# Recognition of a Bacillus DUF3168 Protein by a Minibinder

The target is a DUF3168 domain-containing protein from Bacillus, and the sequence used here may represent a single domain.

Target sequence: MIDFEPIVTKHLLDDPAIQSMTEGRVFAGDFPLEFKAEFPHILVAEMDNVDVEYPDNKATHSEIDIQVNIWIQACESISAIQQAVDQKMKALGCKRITVSSFNEIERNAFRRAFLYRTIVKLKEEKA

The binding site lies mostly across the target's β-strands, where hydrophobic side chains mix with polar and charged ones, and extends into adjoining loops. An 82-residue minibinder meets this surface mainly through its first and fourth helices.

Starting binder sequence: GRDRDRDRDRDRDRNRRRYYRFLARNARIDLYSGGLPATPEERAMLLDPEPDLDDPRLRALLDRYAERNPSIPESYRRRAAQ

Backbone model:
Amino acid sequence: MIDFEPIVTKHLLDDPAIQSMTEGRVFAGDFPLEFKAEFPHILVAEMDNVDVEYPDNKATHSEIDIQVNIWIQACESISAIQQAVDQKMKALGCKRITVSSFNEIERNAFRRAFLYRTIVKLKEEKA
Amino acid sequence: GRDRDRDRDRDRDRNRRRYYRFLARNARIDLYSGGLPATPEERAMLLDPEPDLDDPRLRALLDRYAERNPSIPESYRRRAAQ
Repeated sequence: MIDFEPIVTKHLLDDPAIQSMTEGRVFAGDFPLEFKAEFPHILVAEMDNVDVEYPDNKATHSEIDIQVNIWIQACESISAIQQAVDQKMKALGCKRITVSSFNEIERNAFRRAFLYRTIVKLKEEKA
Repeated sequence: GRDRDRDRDRDRDRNRRRYYRFLARNARIDLYSGGLPATPEERAMLLDPEPDLDDPRLRALLDRYAERNPSIPESYRRRAAQ
């Protein structure tokens, strides 16, 4: 099983536009609470990771679902950061499956959650 | 036959666990955002890095979460219908 969260997180941070817009606030797994009121920010979370393709009763690939959560302050535009994220995810071989939007009134924030899917080949230990 | 029925049951169980995993991951994000009320026991179940997706207490929590946040199960259904 491959740990894809760090790969995605680094890939997004390597983009100068994403790094500039988020001021480097791209996190994997859990979000440091000290940054929850600093916008924009991104959280990368693995939603599913299952072994697939068993040609010899042994998995050769994993199907991985990754959610990229983008938060902005309400009334700000998400368009530039969303487009940059989507381009980077496409370049990583991920297909966008669904998009969900949330108005987080208590924090005066807007969240959009992008669910991506990719299939990756599992590396074989030497045999 | 029986092999087809067994395969169909395995697929259903797998899809159900994938559904609850999707809900659990989103519920953990909402704990993080400060919007999910949960008992200490419920919080511990959601923060477990390897949650027991067959645990009926966790499933009951996640079913209530889905009722309050219908866009999340809707997003999963669109994903699963593919």

All structures and binding changes described here are predictions of a computational model, not experimental observations. Each design makes substitutions in the binder and is compared with the baseline, the best design up to that point.

## Design 1

The variant combining arginine 25 to asparagine with isoleucine 72 to leucine is predicted to be inconsequential for binding. In helix 1, Asn25 keeps arginine's hydrogen bond to the backbone of target Glu46 and its contact with target Met47. In helix 4, Leu72 rests against target Phe102 as isoleucine does. The preserved contacts probably explain the tie, and neither substitution is kept.

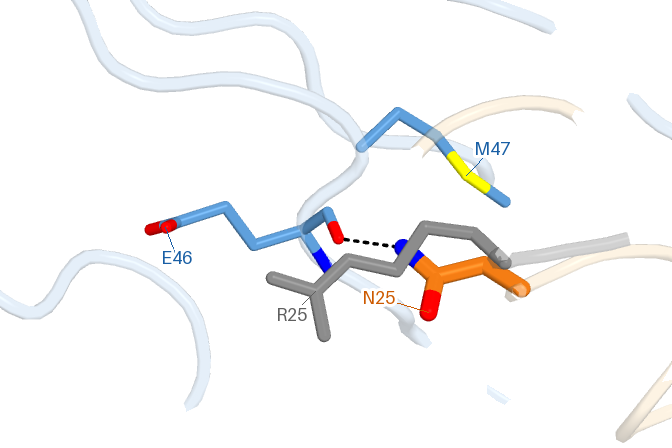
Arginine 25 to asparagine near target Glu46 and Met47, with the old side chain gray, the new one orange and target residues blue. These views use one predicted model apiece and draw its polar contacts as dashes; a bond that most other predictions lack is treated as absent in the text.

## Design 2

If arginine 79 to phenylalanine is tested, it is expected to come out level with the baseline. Arg79, in helix 4, forms salt bridges with target Asp48 and Asp65 but lies near the like charge of target Arg117. Phenylalanine keeps the packing against target Asp65 and Leu115 and adds Ile97. Extra packing and relief of repulsion may offset the lost salt bridges. Arginine stays.

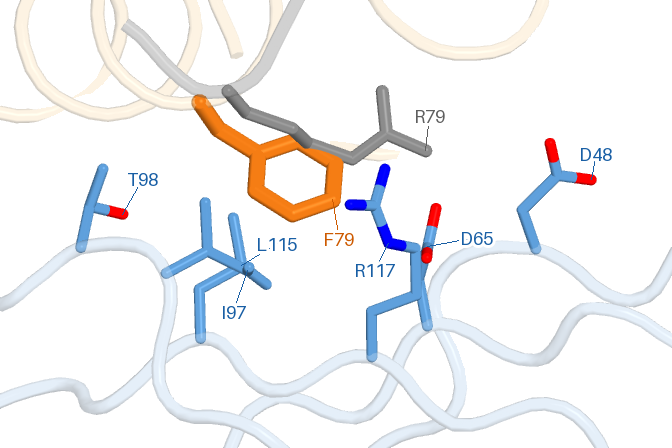
Arginine 79 to phenylalanine among target Asp48, Asp65, Ile97, Leu115 and Arg117.

## Design 3

For glutamine 82 to isoleucine, the call is that predicted binding is flat. The binder's terminal glutamine only grazes target Ile97 and Arg117, whereas isoleucine settles against Ile97. A hydrophobic contact at a potentially mobile chain end may be worth little, and the baseline is unchanged.

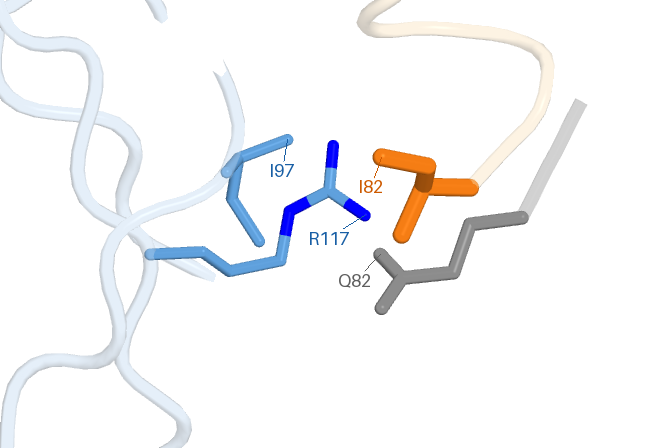
Glutamine 82 to isoleucine beside target Ile97 and Arg117.

## Design 4

Serine 75 to histidine is paired with glutamine 82 to arginine, and the computed verdict is neutral. In helix 4, histidine trades serine's hydrogen bond to target Thr98 for bonds to target Gln67 and Ser100. Arg82 pairs with target Glu63 but approaches target Arg117. The new polar contacts may only repay the cost of shedding water, though the separate effects are unknown. Neither substitution is retained.

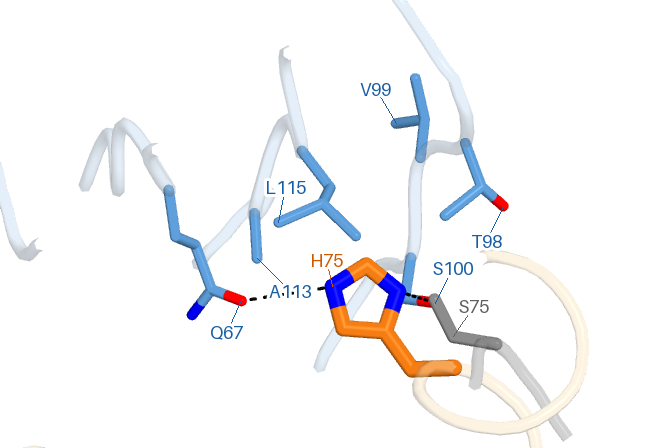
Serine 75 to histidine near target Gln67, Thr98, Val99 and Ser100.

## Design 5

The arginine 25 to methionine variant looks, as modelled, like neither a better nor a worse binder than the baseline. Methionine gives up the hydrogen bond to the backbone of target Glu46 but still lies against target Met47, suggesting that this bond contributes little. Arginine remains.

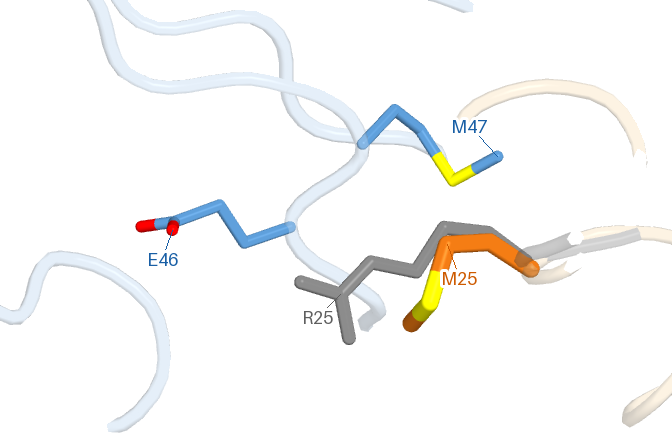
Arginine 25 to methionine beside target Glu46 and Met47.

## Design 6

The isoleucine 29 to tyrosine substitution is predicted to be detrimental. Ile29, in helix 1, nestles against target Leu43 and Trp71. The variant cannot be placed on the target with confidence, so its contacts are unknown, but a large ring bearing a hydroxyl may fit this hydrophobic patch poorly. Isoleucine is kept.

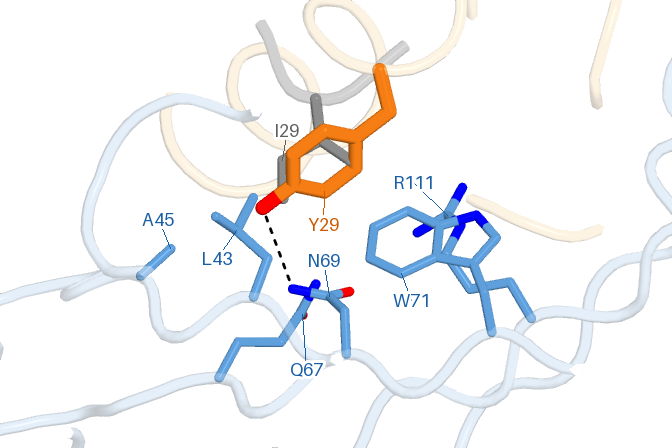
Isoleucine 29 to tyrosine near target Leu43, Asn69 and Trp71.

## Design 7

If isoleucine 29 to leucine is tested, it is expected to fall behind the baseline. Again no reliable bound arrangement emerges to compare with isoleucine's packing against target Leu43 and Trp71. Leucine matches isoleucine in size but branches farther from the backbone, so the patch appears to select for shape as well as hydrophobicity. Ile29 stays.

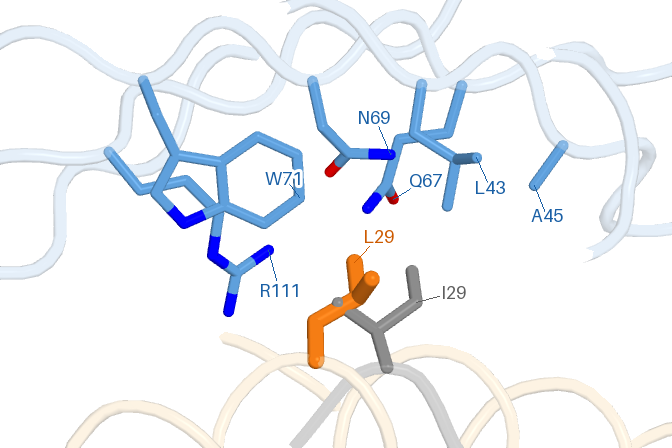
Isoleucine 29 to leucine near target Leu43, Ala45 and Trp71.

## Design 8

For arginine 18 to glutamate, predicted binding is down. Arg18, in helix 1, forms salt bridges with target Asp48 and Glu63 and touches target Val50. The variant's placement is uncertain, but a negative charge facing two carboxylates would plausibly turn attraction into repulsion. The substitution is dropped.

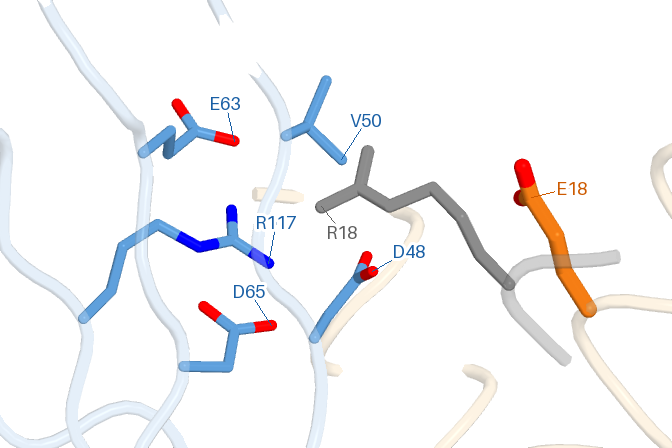
Arginine 18 to glutamate among target Asp48, Val50 and Glu63.

## Design 9

On tyrosine 32 to glutamine, the computed verdict is a gain. Tyr32, in helix 1, leans on target Phe31 and Leu33, while glutamine instead contacts and hydrogen-bonds to target Asp30. Elsewhere, binder Arg25 gains a hydrogen bond to the backbone of target Gly29, and binder Asn26 gains one to target Arg111. The slimmer side chain may let the helix seat better beside this target loop. This design becomes the baseline.

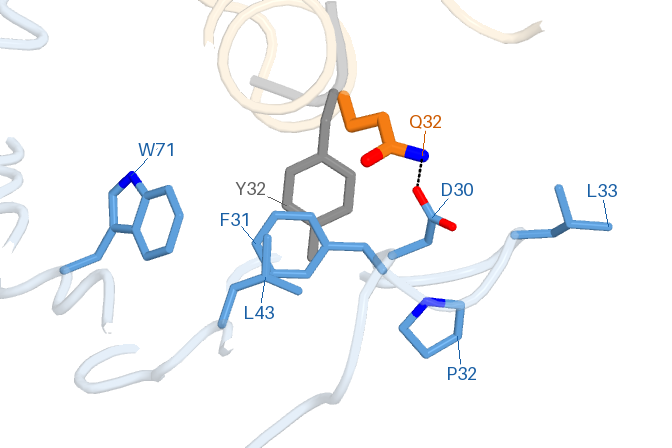
Tyrosine 32 to glutamine beside target Asp30, Phe31 and Leu33.

## Design 10

The arginine 25 to histidine variant looks, in the model, like a worse binder than the baseline. Arg25 now forms a salt bridge with target Glu5 as well as its bond to target Gly29. Histidine loses both and hydrogen-bonds to target Asn69. The binder also shifts, parting its Phe22 from target Leu115 and its Gln32 from target Asp30. Arginine's reach and charge seem to matter in this arrangement, and it is retained.

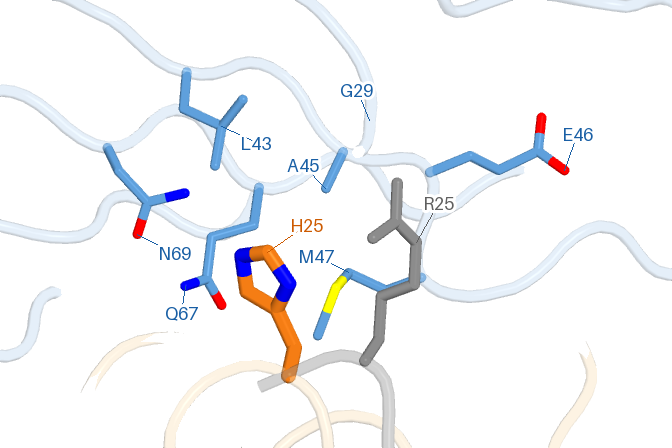
Arginine 25 to histidine near target Gly29, Met47, Gln67 and Asn69.

## Design 11

The serine 75 to methionine substitution is predicted to be beneficial. Serine's hydrogen bond to target Thr98 gives way to packing against target Ser100, and binder Ser71 comes into contact with target Phe102. A flexible, nonpolar side chain may cover this strand without the desolvation cost of serine or histidine. Met75 is carried forward.

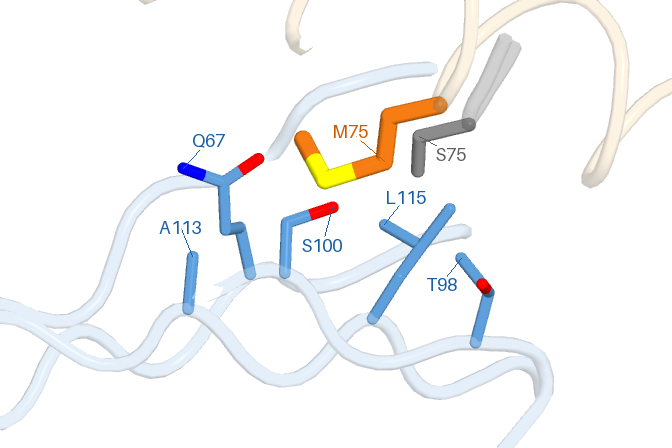
Serine 75 to methionine among target Gln67, Thr98, Ser100 and Leu115.

## Design 12

If asparagine 26 to leucine is tested, it is expected to finish far behind the baseline. From helix 1, Asn26 hydrogen-bonds to target Gln67 and Arg111. The variant yields no trustworthy model of the complex, but leucine's side chain cannot make such bonds and would probably leave these polar partners unsatisfied. Asparagine stays.

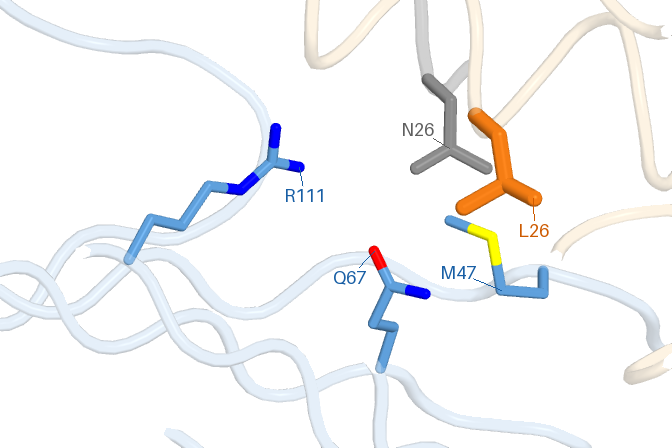
Asparagine 26 to leucine beside target Met47, Gln67 and Arg111.

## Design 13

The call for glycine 35 to valine is that predicted binding is up. Gly35, in the loop after helix 1, has no persistent contact with the target. Valine reaches target Glu104 and Arg107, likely extending the interface by resting on the hydrocarbon portions of those charged side chains. Val35 joins the baseline.

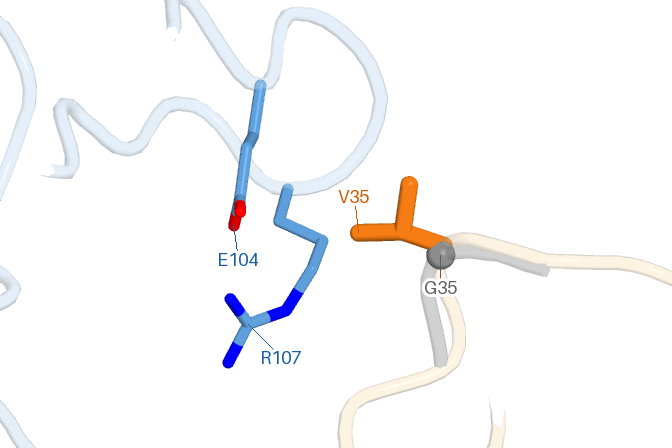
Glycine 35 to valine beside target Glu104 and Arg107.

## Design 14

On glutamine 32 to tyrosine, a reversal, the computed verdict is a loss. Tyrosine here keeps the hydrogen bond to target Asp30 and also touches target Phe31, so that bond alone cannot explain glutamine's advantage. Binder Arg25, however, loses its bond to target Gly29, mirroring design 9 and suggesting an indirect effect on how the helix sits. Gln32 is kept.

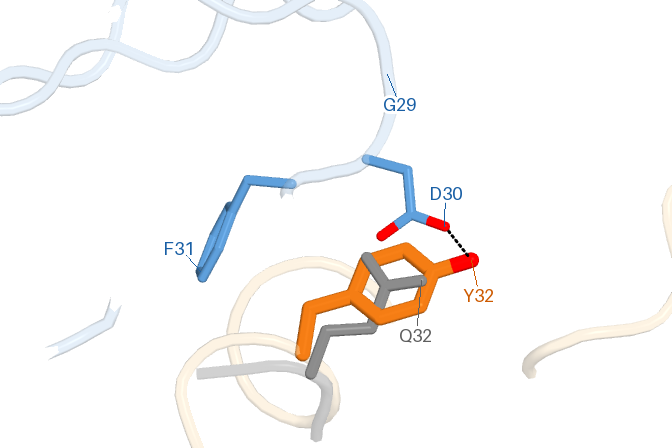
Glutamine 32 to tyrosine near target Gly29, Asp30 and Phe31.

## Design 15

The arginine 25 to tyrosine variant is modelled as a worse binder than the baseline. Like histidine, tyrosine lies against target Ala45, Met47 and Gln67 and bonds to target Asn69, while giving up target Glu5 and Gly29. Binder Gln32 also moves from target Asp30 to Phe31. The ring's contacts apparently fail to replace those of arginine, which remains.

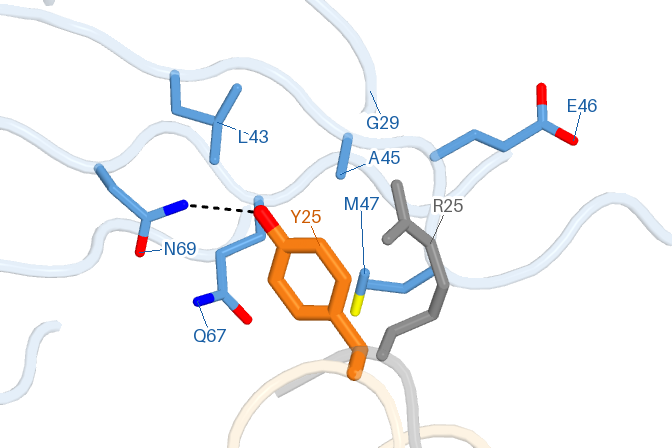
Arginine 25 to tyrosine among target Ala45, Met47, Gln67 and Asn69.

## Design 16

The isoleucine 72 to aspartate substitution is predicted to be strongly detrimental. Isoleucine covers target Phe102, whereas aspartate finds no lasting partner. Binder Ser71 and Met75 also lose packing contacts, and binder Arg25 loses its salt bridge. Since leucine is tolerated in design 1, the aromatic ring seems to need a hydrophobic neighbour. Ile72 stays.

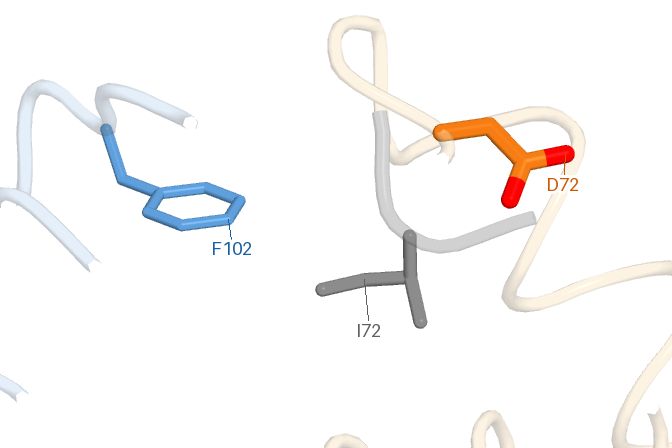
Isoleucine 72 to aspartate beside target Phe102.

## Design 17

If arginine 18 to tyrosine is tested, it is expected to trail the baseline. Tyrosine touches target Asp48 but cannot reproduce arginine's salt bridge to it. Together with the glutamate result, this points to a preference for positive charge, and Arg18 is retained.

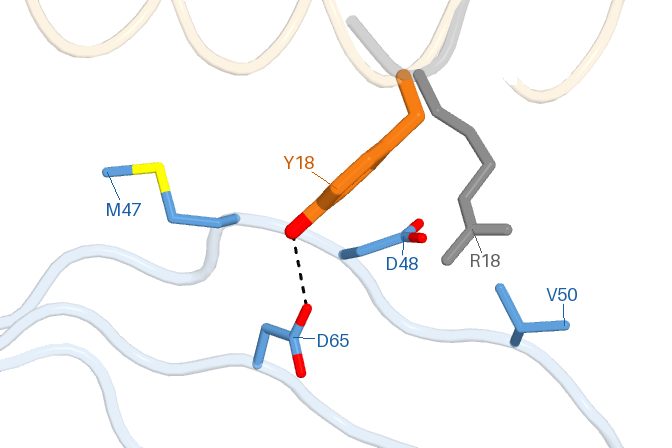
Arginine 18 to tyrosine near target Asp48, Val50 and Asp65.

## Design 18

For arginine 78 to alanine together with arginine 79 to leucine, predicted binding is up. In helix 4, Ala78 preserves the contact with target Thr98. In the baseline, Arg79 lacks its earlier salt bridges and bonds through its backbone to target Arg117, whose like charge is close by. Leucine instead fits against target Asp65, Leu115 and Arg117, while binder Gln32 gains contacts with target Phe31. Replacing repulsion with packing may help, but neither substitution is tested alone, so neither can take the credit. Both are carried forward.

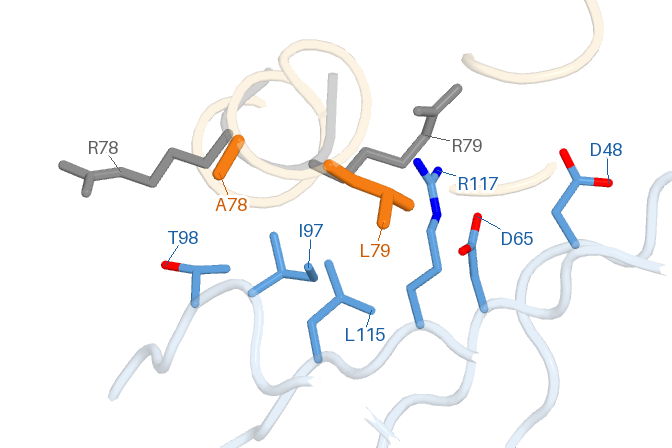
Arginine 79 to leucine and arginine 78 to alanine near target Asp65, Thr98, Leu115 and Arg117.

## Design 19

On arginine 25 to phenylalanine, the computed verdict is a loss. The ring spreads across target Leu43, Ala45, Met47 and Gln67 but forfeits the salt bridge to target Glu5, and binder Gln32 and Ser33 lose contacts with target loops. As with the other rings here, broader packing seems a poor exchange for arginine's charge and reach. The substitution is dropped.

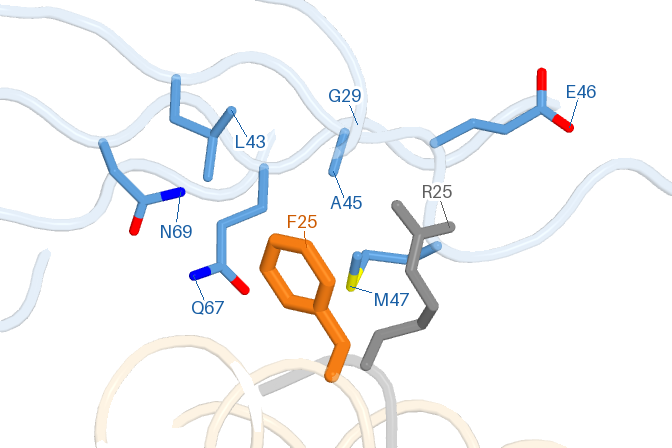
Arginine 25 to phenylalanine among target Leu43, Ala45, Met47 and Gln67.

## The resulting binder

Design 18 is the best overall, with a confidently modelled interface and far better predicted binding than the start. It carries tyrosine 32 to glutamine, glycine 35 to valine, serine 75 to methionine, arginine 78 to alanine and arginine 79 to leucine.

Final binder sequence: GRDRDRDRDRDRDRNRRRYYRFLARNARIDLQSGVLPATPEERAMLLDPEPDLDDPRLRALLDRYAERNPSIPEMYRALAAQ

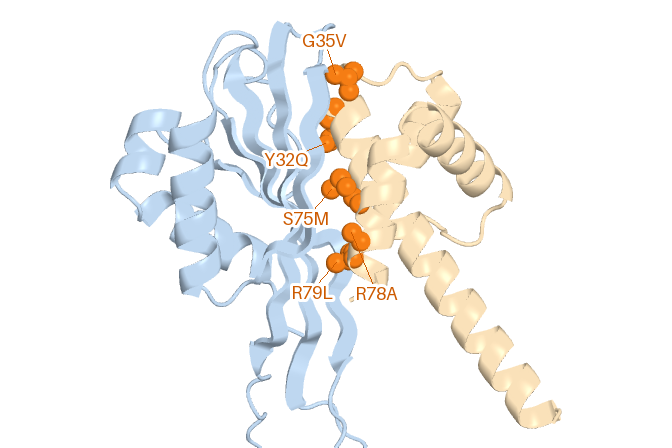
The whole final complex, with the target pale blue, the binder pale orange and the side chains that differ from the start as orange spheres.

## What the target wants from a binder

Along binder helix 1, the predictions favor a positive charge at position 18 for target Asp48, arginine at 25 to reach target Glu5, and asparagine at 26 to hydrogen-bond with target Gln67. They also favor β-branched isoleucine at 29 against target Leu43 and Trp71, and glutamine over tyrosine at 32. Binder Phe22 covers target Met47 and Leu115, though it is never varied.

Beyond that helix, the predictions favor nonpolar side chains: valine at 35 against target Glu104 and Arg107, isoleucine or possibly leucine at 72 on target Phe102, and methionine at 75 over target Ser100. Alanine at 78 and leucine at 79 are favored as a pair.

The choices to avoid are, above all, leucine in place of the amide at binder position 26 and an acidic residue at 72. The predictions also disfavor removing the positive charge at 18, reshaping the side chain at 29, and placing an aromatic ring at 25, even where it touches more of the target.